# A nanobody against an anti-sigma factor antagonist

A cysteine lay on a strand of the binding site, forming a nonpolar patch with two isoleucines and a valine. It belonged to the target, an anti-sigma factor antagonist from a Bacteroidota bacterium, and the binder was a 125-residue nanobody. All structures and binding effects described here were computed rather than measured.

Target sequence: MISISRINKAYILSFPDTSRFDIVLSKELEEQINQFTENGSCRIVLNLKGIHFIDSKGFAMLVRVAKMAEEKKYSFEICNVSEEVKELINIMDFNDVLKVFSERLVAPY

Starting nanobody: DVQLVESGGGLVQPGGSLRLSCAASGRSVSTLVMGWFRQAPGKAREFVVAILTDGDTIDAVSLEGRFTISRDNAKNTVYLQINSLRPEDTAVYYCASREASEIKYYTLESDFDYWGQGTLVTVSS

Numbering runs sequentially along each chain and follows no antibody scheme. In the starting model, the binder's CDR2 and adjoining framework paired with the target strand carrying Ile4 to Ile7, while CDR3 covered target Cys79 and reached the nearby loops. Each variant was made from the best design so far, called the working design, and compared with it.

## I58F

With I58F, predicted binding was greatly diminished. Binder Ile58, in CDR2, had rested against target Ile7, and the variant could not be placed reliably on the target. The aromatic ring may have been too bulky beside the paired strands.

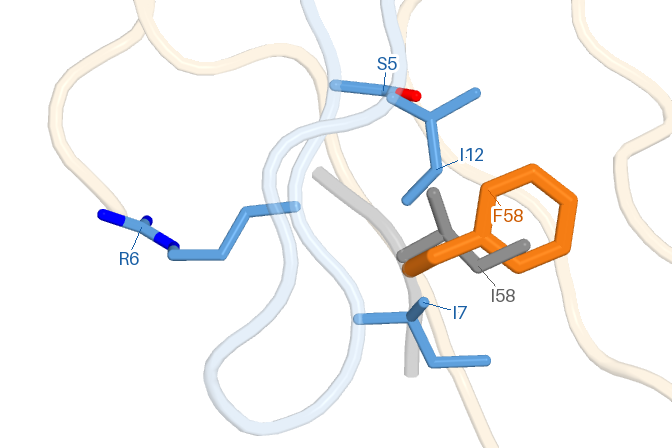
I58F beside target Ile7 and Ile12, with the old side chain gray, the new one orange and target residues blue. Only one of the repeated predictions is pictured each time, with dashes for its possible hydrogen bonds; the description keeps to bonds found in a majority of the models.

## T107V and L108F

T107V and L108F together reduced modelled engagement of the target. In the binder's CDR3, Thr107 had hydrogen-bonded to target Ser14, and Leu108 had touched target Pro16 and Lys49. Valine lacks the hydroxyl for that bond, but no dependable pose emerged, and neither mutation could be blamed alone.

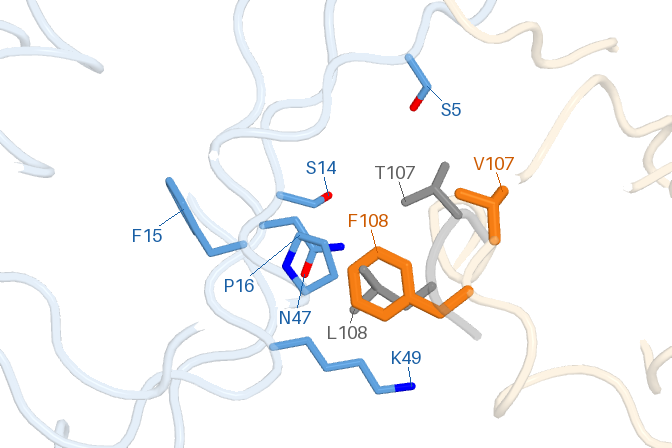
T107V and L108F near target Ser14, Pro16 and Lys49.

## E102R, S110D and D111S

The predicted grip of the E102R, S110D and D111S variant was far looser. In CDR3, Glu102 had leaned on target Tyr109, Ser110 had grazed target Lys49, and Asp111 had formed a salt bridge with that lysine. Moving the carboxylate back one position may have broken the bridge, although the variant's placement was too uncertain to tell.

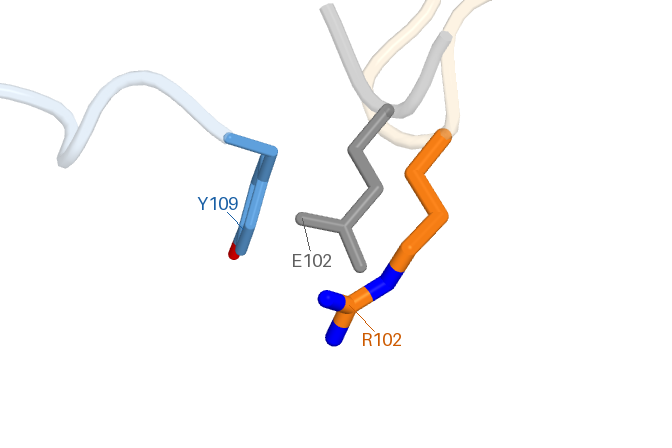
E102R beside target Tyr109, laid onto the earlier design's pose.

## I58L and Y105F

The computed effect of I58L with Y105F was negative. Binder Leu58 still met target Ile7. In CDR3, Phe105 kept the tyrosine's contacts with target Ile7, Ile12, Val45 and Cys79, and added target Pro108 and Tyr109. These contacts did not explain the decline, which could have reflected altered branching, the missing hydroxyl or both.

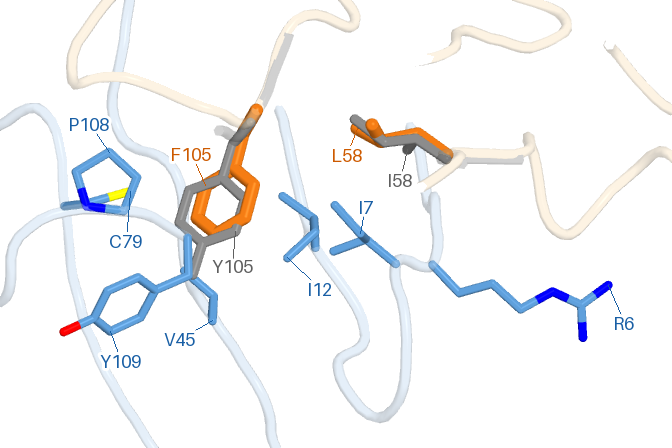
I58L and Y105F among target Ile7, Ile12, Val45 and Cys79.

## D59E and T107P

D59E and T107P undermined the modelled interaction. Binder Glu59, in CDR2, kept the backbone hydrogen bond to target Arg6 but lost the salt bridge, and binder Pro107 gave up the bond to target Ser14.

Elsewhere, binder Tyr106 settled against target Ser3, Ile4 and Ser5, binder Tyr105 left target Ile7, and binder Leu108 and Asp111 left target Lys49. Proline's constrained backbone may have redirected CDR3, though its effect was not isolated.

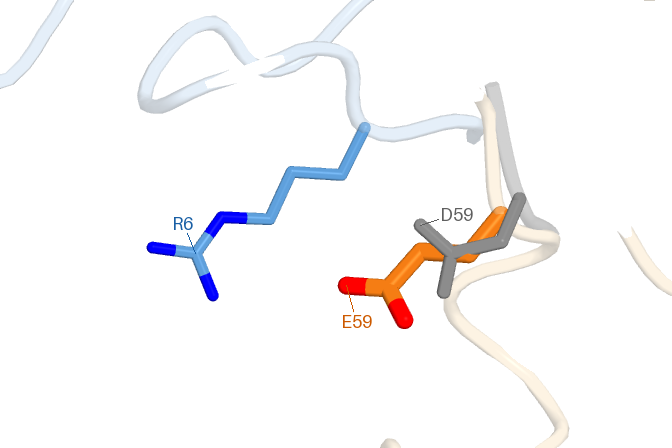
D59E beside target Arg6.

## I58R, E102R and Y105K

Swapping in I58R, E102R and Y105K gave a much weaker predicted binder, with no trustworthy pose. Binder Ile58 and Tyr105 had covered the nonpolar patch, and Glu102 had met target Tyr109. Burying charge on such surfaces means shedding water without a compensating partner, a plausible cost here.

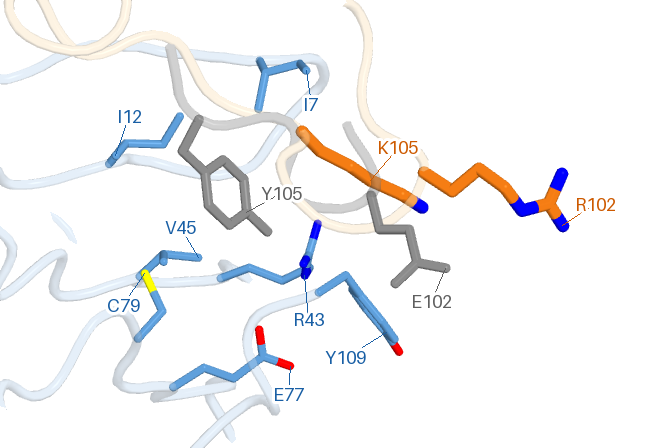
Y105K and E102R laid onto the earlier design's pose, near target Ile12, Val45, Cys79 and Tyr109.

## L52M, E102D and L108S

In the presence of L52M, E102D and L108S, computed binding fell sharply. Leu52 in CDR2 had only brushed target Ile7, while the two CDR3 residues had contacted target Tyr109, Pro16 and Lys49. Shortening both CDR3 side chains may have removed useful packing, but no reliable complex was available to confirm this.

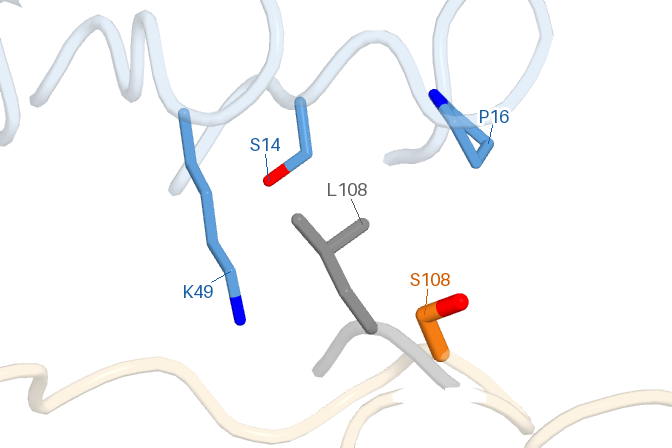
L108S near target Ser14, Pro16 and Lys49.

## E102I and I103M

With E102I and I103M, predicted engagement was comparable to that of the working design, which was retained. Binder position 102 exchanged target Tyr109 for target Pro108, and Met103 lay against that proline as isoleucine had. Trading one packing contact for another apparently offered little.

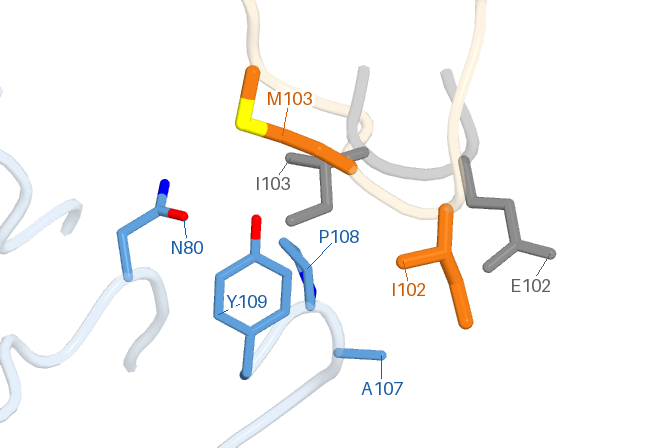
E102I and I103M beside target Pro108 and Tyr109.

## I58L, E102S and D111I

The I58L, E102S and D111I variant had a far looser modelled hold and no well-defined position. The original residues had met target Ile7, Tyr109 and Lys49, respectively. For a second time, removal of binder Asp111 accompanied a large decline, suggesting that its salt bridge mattered, although other mutations were present both times.

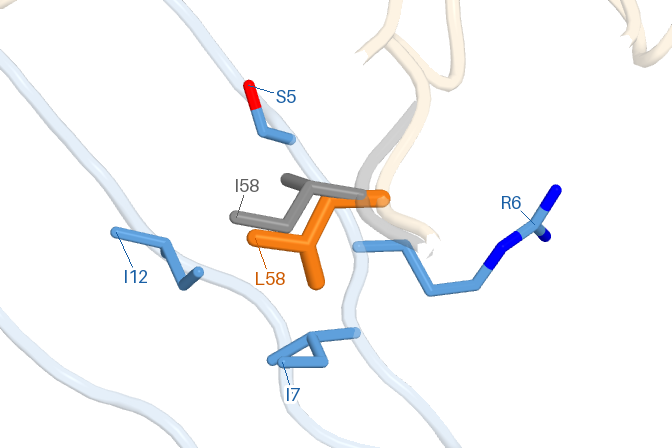
I58L laid onto the earlier design's pose, near target Ile7 and Ile12.

## D56S, T57Y and D59R

The predicted effect of D56S, T57Y and D59R was strongly negative. In CDR2, Asp56 and Thr57 had skimmed the target around Ile7 and Asn8, while Asp59 had paired with target Arg6. Repulsion between two arginines was a plausible contributor, but the variant's pose remained unresolved.

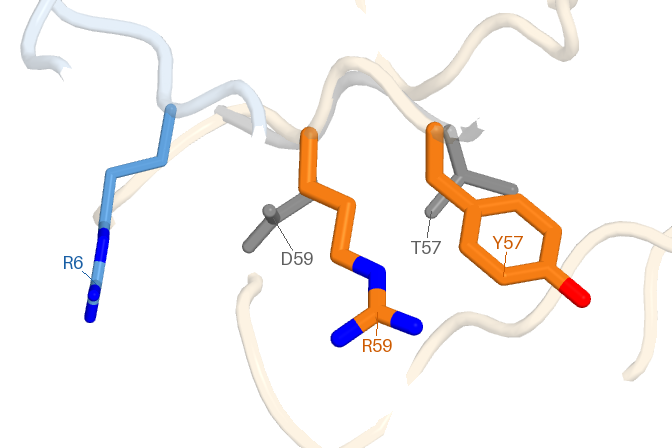
D59R and T57Y near target Arg6.

## L108Y

L108Y left the computed strength of the interaction essentially undisturbed and was not kept. Where leucine had touched target Pro16 and Lys49, tyrosine lay against target Ser14, Phe15 and Pro16 and hydrogen-bonded to the backbones of target Phe15 and Lys49. Binder Thr107 lost its bond to target Ser14, perhaps cancelling those gains.

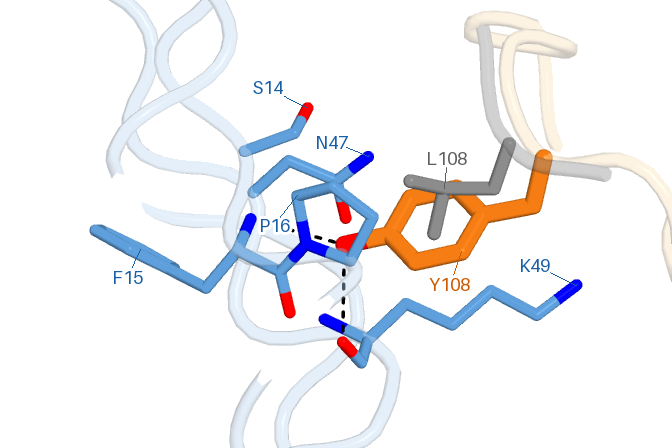
L108Y among target Ser14, Phe15, Pro16 and Lys49.

## D59Q and S110E

With D59Q and S110E swapped in, the nanobody was expected to bind much like the working design, which stayed unchanged. Binder Gln59 kept only the backbone bond to target Arg6, and binder Glu110 lost serine's glancing contact with target Lys49. The salt bridge at position 59 therefore seemed dispensable, at least in this pairing.

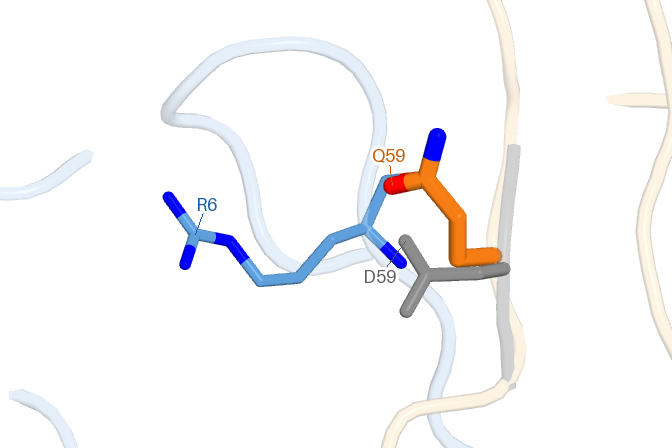
D59Q beside target Arg6.

## I58Q and E102S

In the presence of I58Q and E102S, predicted binding was diminished. Binder Gln58 stayed on target Ile7 and added packing and a hydrogen bond with target Ser5. Binder Ser102 remained against target Tyr109 and gained a backbone bond to it. Binder Phe47 and Leu52 also closed onto target Ser5 and Ile7, respectively. This richer set of contacts left the decline unexplained.

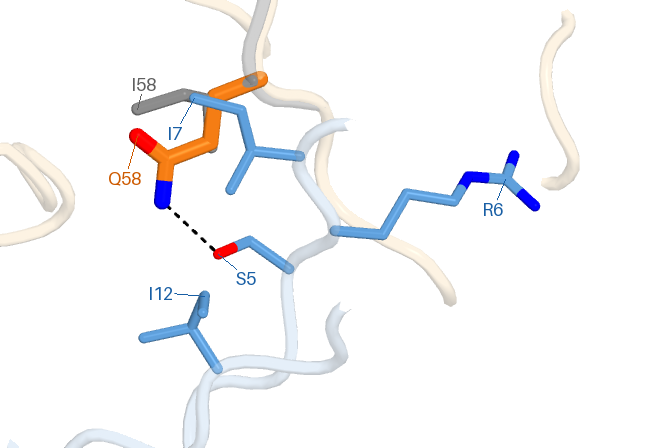
I58Q near target Ser5 and Ile7.

## I103E

I103E improved modelled engagement, and this variant became the working design. Binder Ile103 had simply rested on target Pro108. Glutamate preserved that contact while forming a salt bridge with target Lys49 and a hydrogen bond with target Asn80. It probably suited this mixed surface because its methylene groups could lie against the proline while its carboxylate reached polar partners.

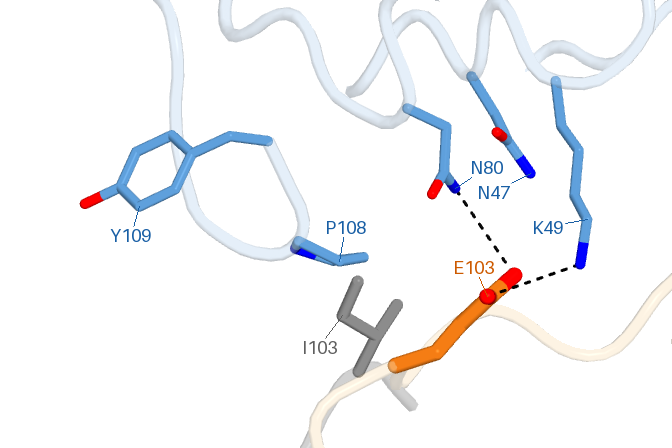
I103E among target Lys49, Asn80 and Pro108.

## I58Q, S101T and T107S

The predicted grip of the I58Q, S101T and T107S variant was tighter, and all three mutations were carried forward. Binder Gln58 again added a hydrogen bond to target Ser5 while staying on target Ile7. In CDR3, position 101 had no lasting contact before or after, and Ser107 preserved the bond to target Ser14. Since I58Q had also appeared in a poorer variant, any benefit from it seemed to depend on context.

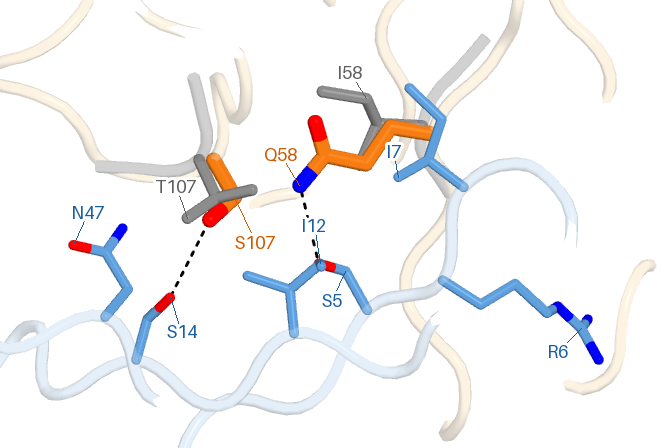
I58Q and T107S near target Ser5, Ile7 and Ser14.

## A100V and E102V

The computed effect of A100V with E102V was positive, and both joined the working design. Neither CDR3 position had been in steady contact just beforehand, and afterwards only Val102 grazed target Pro108. However, a close approach between binder Arg98 and target Lys49 disappeared. Relief of that like-charge repulsion, perhaps through a shift in the loop, may have accounted for the gain.

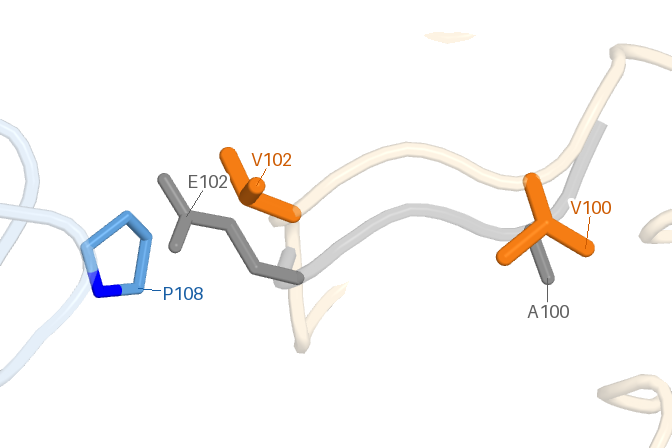
A100V and E102V with target Pro108.

## V102T and Y105F

V102T and Y105F severely undermined the predicted interaction. Binder Thr102 still brushed target Pro108, and binder Phe105 still covered the nonpolar patch. Yet hydrogen bonds vanished from binder Glu103 to target Asn80, from binder Lys104 to the backbone of target Ala107, and from binder Ser107 to target Ser14. The two small changes seemed to have unsettled much of CDR3.

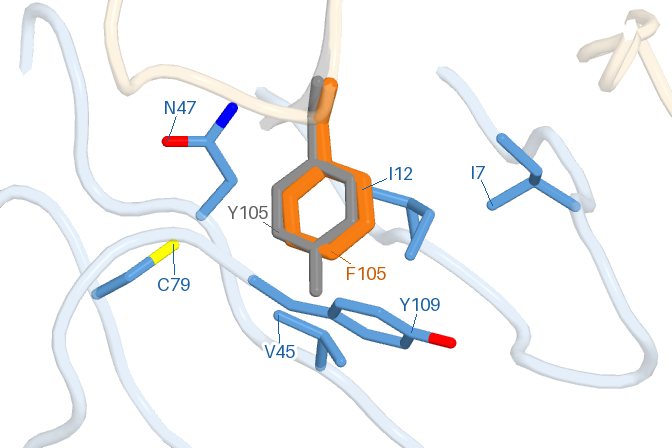
Y105F among target Ile7, Ile12, Val45, Cys79 and Tyr109.

## Y105F

Swapping in Y105F alone gave a weaker predicted binder. The ring kept its contacts with target Ile7, Ile12, Val45 and Cys79, and binder Asp59 and Val61 gained packing against target Arg6, but binder Ser107 again lost its bond to target Ser14. The tyrosine hydroxyl may have helped to seat the loop indirectly. The steeper fall in the preceding variant suggested that V102T had carried an additional cost.

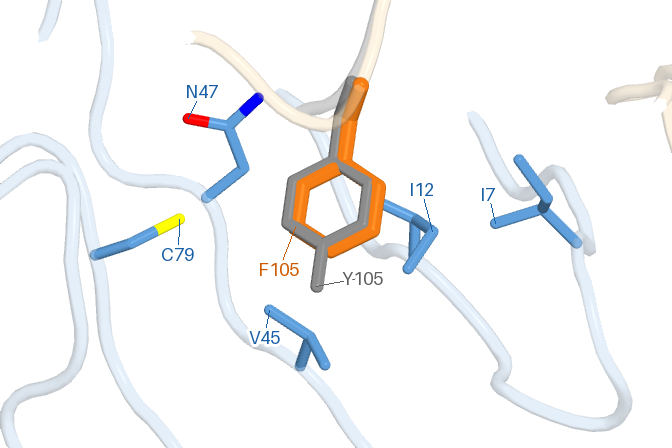
Y105F among target Ile7, Ile12, Val45, Asn47 and Cys79.

## I58Q, A100V, S101T, E102V, I103E and T107S together

The best design overall combined these six mutations. It was predicted to bind far better than the starting nanobody, and its interface was modelled with confidence.

Final nanobody: DVQLVESGGGLVQPGGSLRLSCAASGRSVSTLVMGWFRQAPGKAREFVVAILTDGDTQDAVSLEGRFTISRDNAKNTVYLQINSLRPEDTAVYYCASREVTVEKYYSLESDFDYWGQGTLVTVSS

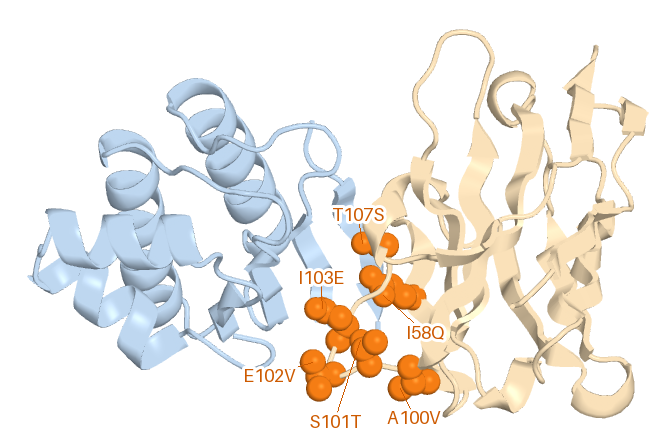
The whole final complex, with the target pale blue, the binder pale orange and side chains that differ from the start as orange spheres.

Along the target's first strand, the predictions favored backbone pairing of binder Asp59 with target Arg6 and of framework Val61 with target Ile4. Binder Phe47, Leu52, Asp56 and Gln58 filled in around target Ser5, Ile7 and Asn8, although glutamine was favored only in combination with other mutations.

In CDR3, they favored tyrosine at 105 over the patch around target Cys79, and a small hydroxyl-bearing residue at 107 for target Ser14. Leucine or tyrosine at 108 suited target Pro16, and aspartate at 111 faced target Lys49. Glutamate at 103 gave the only gain traced to a single mutation, and in the final model it kept its bond to target Asn80 but not its salt bridge. Binder Lys104 held the backbone of target Ala107, and valines at 100 and 102 were favored as a pair despite scant contact.

The predictions argued most directly against phenylalanine at binder position 58 or 105. With less certainty, because the mutations came in groups, they also argued against positive charge at 58, 59, 102 or 105, proline or valine at 107, serine at 108, and removal of the carboxylate at 111.